The site on the bacterial UPF0235 protein X474_01765 offers a binder little greasy surface to hold. Short polar loops lie among helices rich in lysine and arginine, with a glutamate and a few hydrophobic residues nearby. A binder must therefore repay the cost of stripping water from polar groups with well-placed hydrogen bonds, charge pairs and close packing.

Target sequence: MLELKPSADGVSFAVKVTPRASKDSLNGVVEGVLKIRLNAPPVDGAANKALVRFLAKTLNTSKSRVKIISGEKSRQKRIKVSGITPEEVKKGLGV

Starting nanobody (VHH): QVQLQESGGGLVQPGGSLRLSCAASGRILSYFRTGWFRQAPGKGREFVASIVGDDSDTDYTDSVKGRFTISRDNAKNTMYLQMNNLKPEDTATYYCARIAPGATDYSAANADHWGQGTQVTVSS

Co-folded model of the target and the binder:
């Protein structure tokens, strides 16, 4: 089960990113962490940009509402999405 | 109360053009994917087009692709649908709406914050 931390203005959750994939995709949940594969090179800027774009598209929100709030240089990151409920995140991510 | 308001509908000949506007209050257009739906008499509301972000991520139903263009102007807090080469089959009430943040398809069940609608009639 994905661990979601609600706040007054959004929801945060942990992701683990695997770059150099053939396409962007969700790859299940392990120990409360969402696994994501990205078609991006394994450099921080490119993978982070692809991650934000993928999550914004998946959740039908603008990219400006999706922030990496910790772990920018790590494959495990914490994401905050503003203006969204935990239930909407679960539905959009299929979890 | 009403966060989205459509305007710009009317009667037009086949082959003609019309531009619909969807005026918003609040941040619904800047935060979320939003779009246009239409409802012909006796039919359900069907997806026409959606947009999120600054014009870089749009989708269209097949029957309007190449003829309709969705856009928005964040300074005016307004979303547009430019409709060219109109056909009698495009006759419908057009609605703007938010696509729910968790939606996995563009069915009307996954849209909310509906406007009141504007009528487009294409008749010779």
């Amino acid at each position: 089960m994905l661990e979601l931390k609600p706040s007054a203005d959004g929801v945060s959750f942990a992701v683990k990113v695997t770059p150099r994939a053939s396409k962007d995709s969700l790859n299940g949940v392990v120990e409360g962490v969402l696994k994501i594969r990205l078609n991006a090179p394994p450099v921080d800027g490119a993978a982070n940009k692809a991650l934000v774009r993928f999550l914004a598209k998946t959740l039908n929100t603008s990219k400006s509402r999706v922030k990496i709030i910790s772990g920018e240089k790590s494959r495990q990151k914490r994401i905050k999405v503003s203006g969204i409920t935990p239930e909407e995140v679960k539905k959009g991510l299929g979890v | 109360q009403v966060q989205l308001q459509e305007s710009g509908g009317g009667l037009v000949q086949p082959g003609g053009s019309l531009r619909l506007s969807c005026a918003a209050s609040g941040r619904i257009l800047s935060y979320f994917r939003t779009g246009w739906f239409r409802q012909a008499p006796g039919k359900g509301r069907e997806f026409v087009a959606s947009i999120v972000g600054d014009d870089s991520d749009t989708d269209y139903t097949d029957s309007v692709k190449g003829r309709f263009t969705i856009s928005r102007d964040n300074a005016k807090n307004t979303m547009y649908l430019q409709m060219n080469n109109l056909k009698p089959e495009d006759t419908a009430t057009y609605y703007c709406a938010r696509i729910a943040p968790g939606a996995t398809d563009y069915s009307a069940a996954n849209a909310d914050h509906w406007g009141q609608g504007t009528q487009v009639t294409v008749s010779s």

Residues are numbered sequentially along each chain, without an antibody numbering scheme. All structures and binding outcomes here are computational estimates, and none has been measured.

In the starting model, the binder's CDR1 lies along the target's N60–S62 loop, with Y31 against target R65 and R33 hydrogen-bonded to target N60. In CDR2, V52 rests on that loop and D57 forms a salt bridge with target K57. CDR3 sets P101 against target I84 and E88. This design is the first baseline, and each candidate is built on and compared with the best design so far. All replacements are in the binder.

## Candidate 1: V52L/T104R

V52L/T104R outperforms the baseline in silico. In CDR2, the longer leucine shifts the contact from target T61 and S62 to N60 and T61. In CDR3, threonine only grazes target K91, whereas arginine lies against it, plausibly using its long aliphatic stem despite the shared charge. Binder Y31 also gains a backbone hydrogen bond to target T61, while S30 loses one to target S62. Extra reach may help at either position, but the effects cannot be separated. Both replacements carry forward.

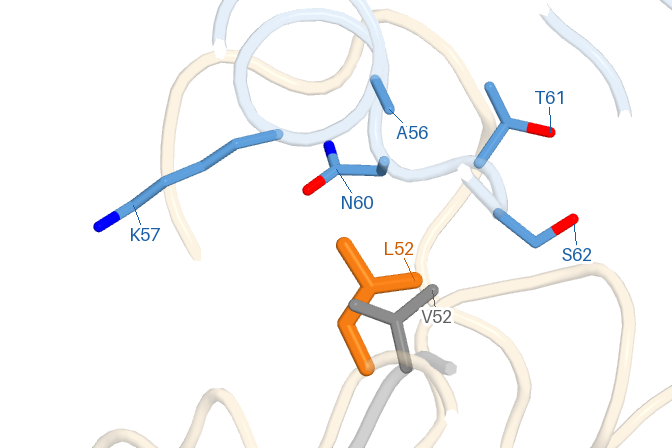
V52L near target A56, K57 and N60–S62, with the old side chain gray, the new one orange and target residues blue. Only one of the repeated predictions is pictured each time, with dashes for its possible hydrogen bonds; a bond that most other predictions lack is treated as absent in the text.

## Candidate 2: G102E

G102E underperforms by a wide margin in silico. The CDR3 glycine makes a backbone-to-backbone hydrogen bond with target G92, and with glutamate there the model cannot place the binder reliably. In this version of the loop, an added side chain and a charge near target E88 may be hard to accommodate. The baseline stands.

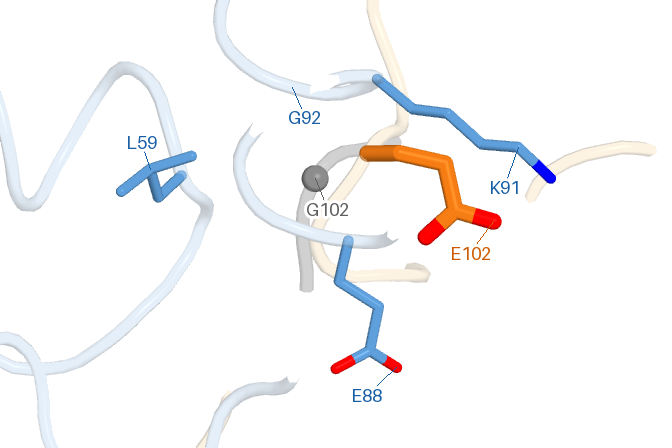
G102E with target L59, E88, K91 and G92.

## Candidate 3: L52S/I99T

With L52S/I99T, the design falls far below the baseline in silico. Binder L52 covers target N60 and T61, and I99 in CDR3 brushes N60. Both become smaller and more polar, and no dependable binding arrangement emerges. Lost nonpolar cover around the target loop is a plausible cause, and neither replacement is kept.

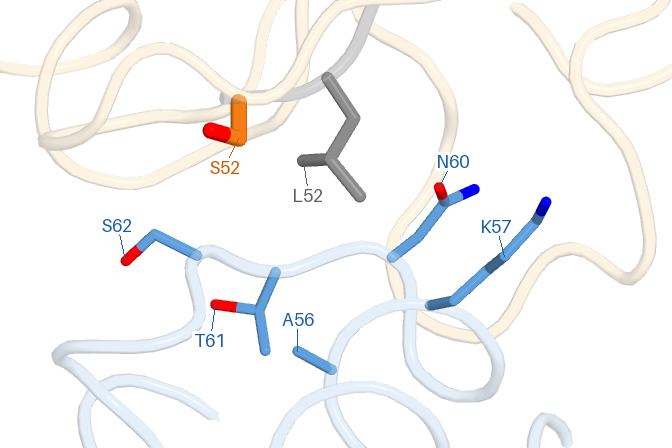
L52S beside target A56, K57 and N60–S62.

## Candidate 4: R33L

R33L underperforms heavily in silico. This CDR1 arginine engages target N60 through its backbone, a side-chain hydrogen bond and close packing. Leucine cannot make the side-chain bond, which may be why the modelled complex becomes uncertain. R33 stays.

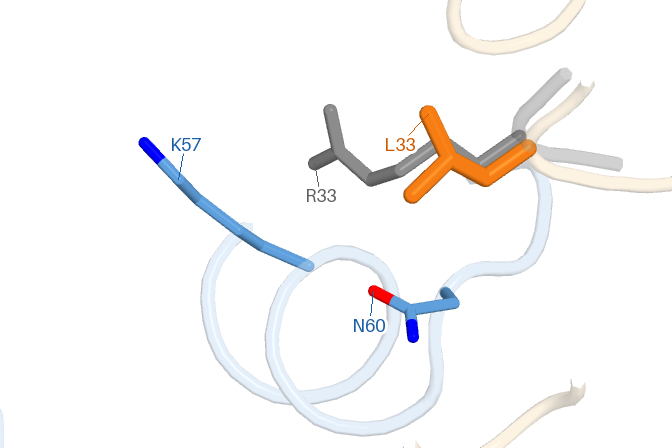
R33L next to target K57 and N60.

## Candidate 5: P101S/A103L

The pair P101S/A103L also substantially underperforms in silico. In CDR3, P101 sits against target I84 and E88, and the backbone of A103 hydrogen-bonds to target N60. Serine gives up the proline's rigidity and nonpolar ring, while leucine adds bulk close to the target. Either could explain why the variant has no trustworthy placement, and both are dropped.

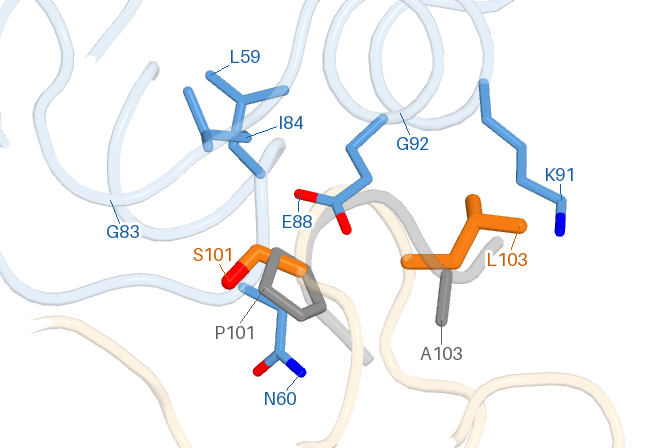
P101S/A103L among target L59, N60, I84, E88, K91 and G92.

## Candidate 6: R33F

In silico, R33F underperforms the baseline by a long way. Phenylalanine offers a flat face for packing but nothing to replace the arginine side chain's hydrogen bond to target N60. The binder's position is again unresolved, suggesting that bulk alone is insufficient. The baseline is unchanged.

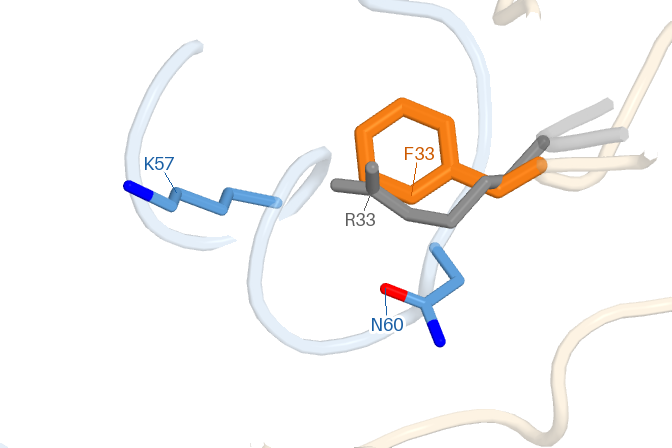
R33F with target K57 and N60.

## Candidate 7: S30G/D55E

S30G/D55E underperforms sharply in silico. Position 30 in CDR1 only skims target S62 before and after, and position 55 in CDR2 has no consistent target contact as either acid. The contacts do not explain the loss. Both replacements are discarded.

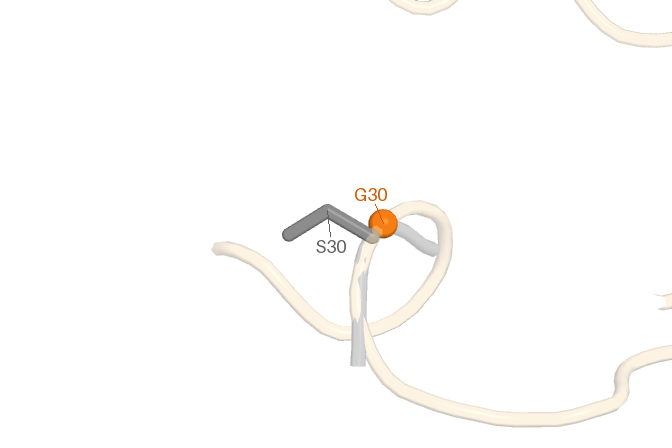
S30G, with no target residue close enough to be drawn.

## Candidate 8: A100K/G102E

A100K/G102E outperforms the baseline in silico. In CDR3, A100 has only a glancing contact with target N60, whereas K100 hydrogen-bonds to it through the backbone. E102 trades the glycine's bond to target G92 for packing against E88 and K91, despite sharing E88's charge. Binder R104 and N110 lose their contacts with target K91.

G102E alone fares very poorly on this same baseline, so A100K is what makes the glutamate workable. The lysine may offset its charge or reshape the loop. Both replacements carry forward.

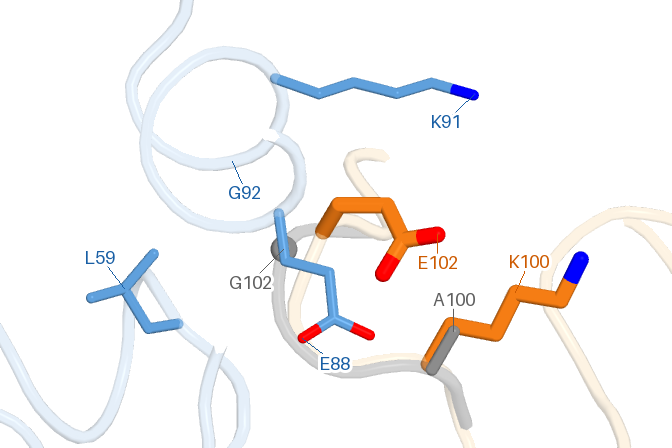
A100K/G102E near target L59, E88, K91 and G92.

## Candidate 9: D55T/R104F

For D55T/R104F, the result is severe underperformance in silico. Binder D55 has no lasting target contact, but R104 now hydrogen-bonds to the backbone of target G92, which a phenylalanine side chain cannot do. Losing that bond, or an acid near a basic surface, may be why the model settles on no reliable complex. Neither replacement stays.

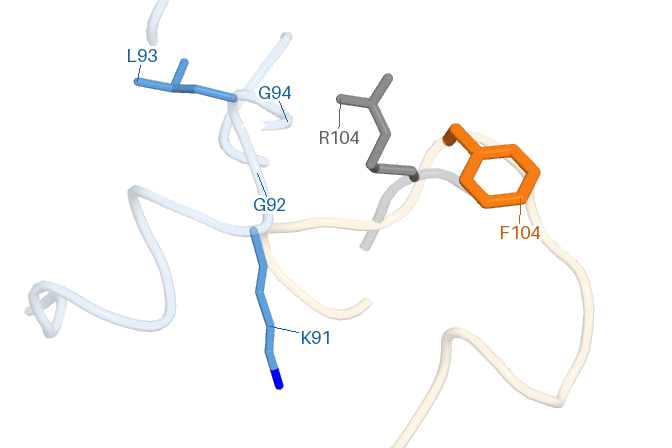
R104F beside target K91, G92, L93 and G94.

## Candidate 10: Y31R/E102W

Y31R/E102W leaves the design far behind the baseline in silico. Binder Y31 leans on target R65 while its backbone bonds to T61 and S62, and E102 lies against target E88 and K91. The variant cannot be positioned with confidence. Arginine could repel R65, and tryptophan could crowd CDR3. The baseline holds.

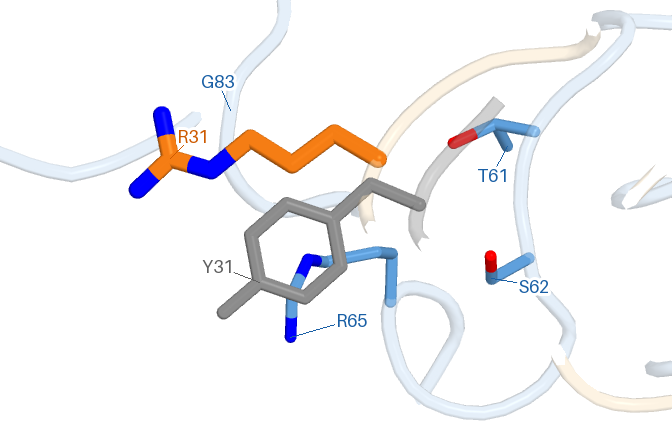
Y31R with target T61, S62, R65 and G83.

## Candidate 11: L52I/E102G

L52I/E102G underperforms in silico. Isoleucine touches target N60 and T61, where the leucine in this baseline touches T61. Glycine makes backbone bonds with target L59 and G92 but gives up the glutamate's packing against E88 and K91. Binder N110 regains its hydrogen bond to target K91, while P101 loses a backbone bond to target N60. This hints that E102 helps alongside K100, although isoleucine's branching could also be responsible. L52 and E102 remain.

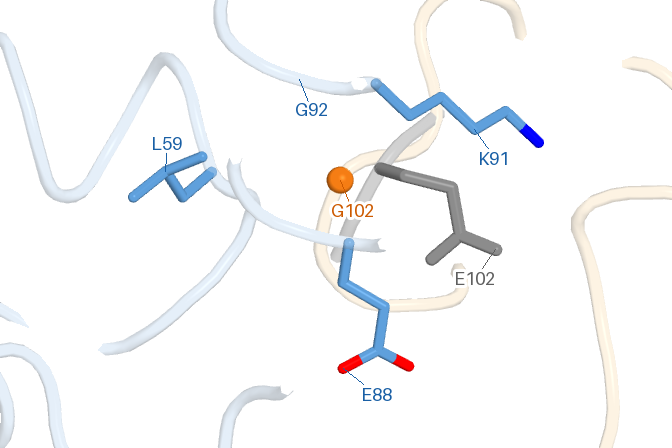
E102G near target L59, E88, K91 and G92.

## Candidate 12: L52Y/D57Y

The in silico comparison shows L52Y/D57Y underperforming greatly. In CDR2, L52 rests against target T61 and D57 against target K57. Tyrosines add large rings and remove an acid beside that lysine, and the predicted complex is no longer dependable. Crowding or lost charge pairing could account for this. Both are rejected.

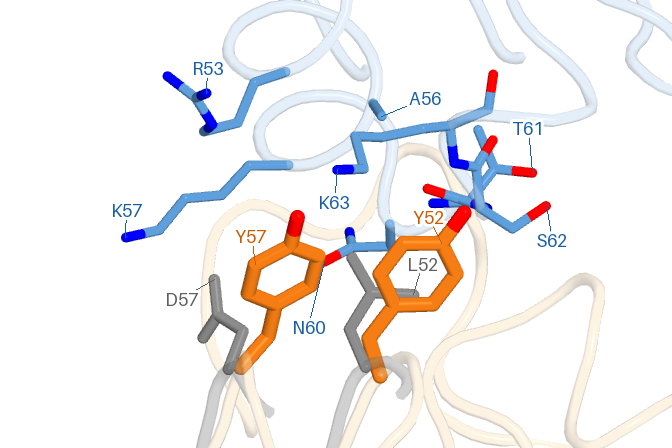
L52Y/D57Y laid onto the earlier design's pose, near target R53, K57 and N60–K63.

## Candidate 13: R33H

R33H underperforms markedly in silico, far below the baseline. Histidine can form hydrogen bonds, but it is shorter than arginine and mostly uncharged, and it yields no convincing placement. Together with leucine and phenylalanine, it suggests that the contact with target N60 depends on arginine's reach and bonding geometry. R33 is retained.

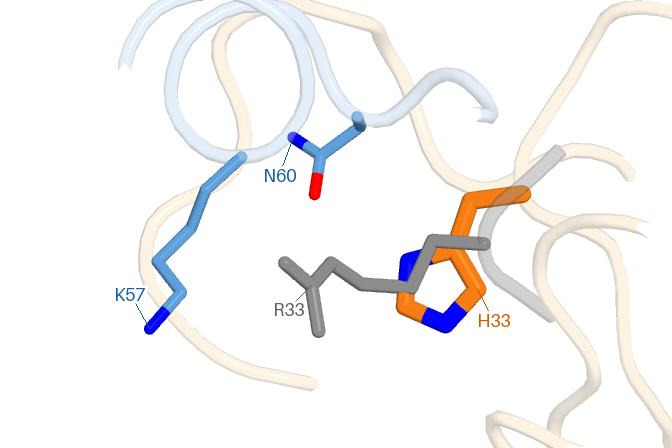
R33H beside target K57 and N60.

## Candidate 14: Y31E/P101Y

Y31E/P101Y underperforms the baseline in silico. E31 keeps the backbone bonds to target T61 and S62 and replaces the tyrosine's packing against R65 with a salt bridge. Y101 keeps the proline's contacts with target N60 and I84, adds packing against T61 and E88, and hydrogen-bonds to R65. These richer contacts do not explain the decline, though losing proline's rigidity might. Neither replacement carries forward.

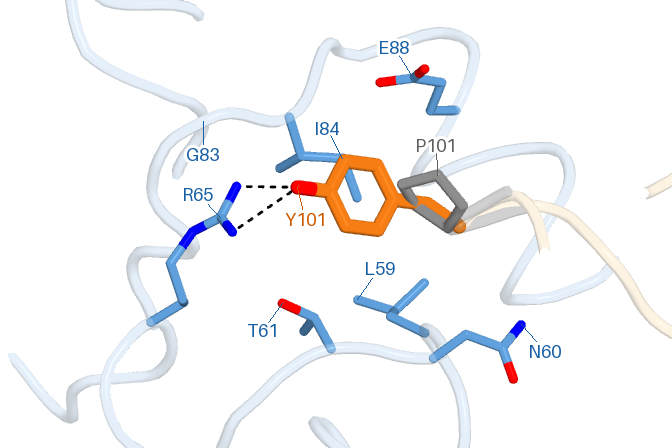
P101Y among target N60, T61, R65, I84 and E88.

## Candidate 15: Y31D

On its own, Y31D outperforms the baseline in silico. Aspartate preserves the backbone bonds to target T61 and S62 and the packing against R65, and it adds a salt bridge to that arginine. A short acid appears to supply the opposite charge while keeping the close fit. The glutamate in candidate 14 comes with another replacement, so the two acids cannot be compared directly. D31 joins the baseline.

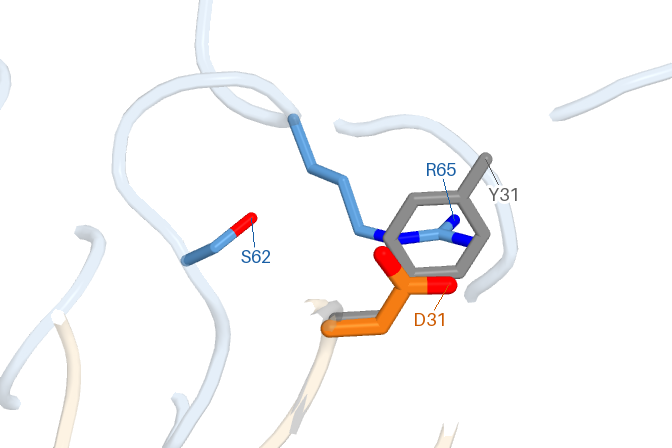
Y31D with target S62 and R65.

## Candidate 16: F32H/S56D

F32H/S56D outperforms in silico. In CDR1, histidine keeps the phenylalanine's faint contacts with target N60 and T61 and also grazes R65. Position 56 in CDR2 has no persistent target contact as either residue. The gains appear nearby: binder D54 now lies against target K63 and hydrogen-bonds to the backbone of S64, and binder D55 meets target R53. A more acidic CDR2 may be drawn toward this basic patch, but neither replacement is tested alone. Both are kept.

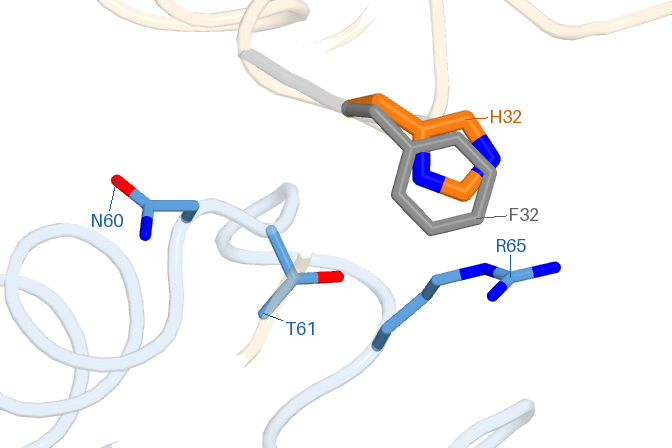
F32H near target N60, T61 and R65.

## The resulting design

Candidate 16 is the best overall, carrying Y31D/F32H/V52L/S56D/A100K/G102E/T104R. It far outperforms the starting design in silico, and its interface is predicted with confidence.

Final sequence: QVQLQESGGGLVQPGGSLRLSCAASGRILSDHRTGWFRQAPGKGREFVASILGDDDDTDYTDSVKGRFTISRDNAKNTMYLQMNNLKPEDTATYYCARIKPEARDYSAANADHWGQGTQVTVSS

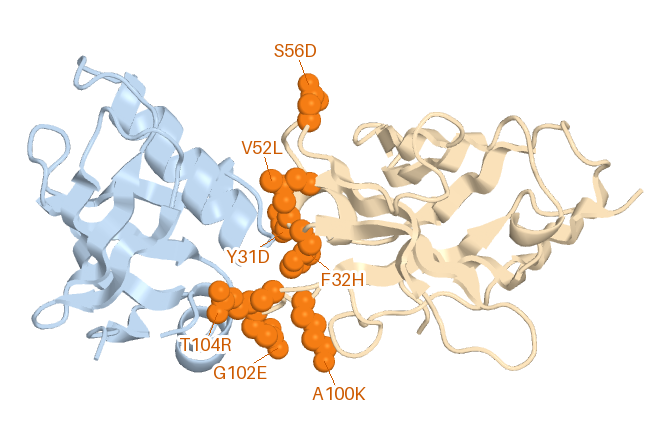
The whole final complex, with the target pale blue, the binder pale orange and side chains that differ from the start as orange spheres.

## What this target wants

The predictions favor an interface centred on the target's N60–S62 loop. Target N60 takes hydrogen bonds from binder R33 and from the backbone of K100, P101 and A103, with L52 and I99 packed beside it. Arginine is preferred at 33 over leucine, phenylalanine and histidine. A medium aliphatic side chain suits 52, although every replacement there comes paired with another.

Around that centre, the models favor acids facing the target's basic residues: binder D31 with target R65, D55 with R53 and K63, and D57 with K57. Binder D54 adds hydrogen bonds to the target backbone at K63 and S64. In CDR3, they favor proline at 101 against target I84 and E88, K100 and E102 as a pair, and arginine at 104 beside target G92 and G94.

The predictions argue against replacing R33 or introducing E102 without K100. Less directly, they discourage a positive charge at 31, a small polar residue at 52, and large aromatics at 52, 57, 101, 102 or 104, all of which appear only in paired replacements that underperform.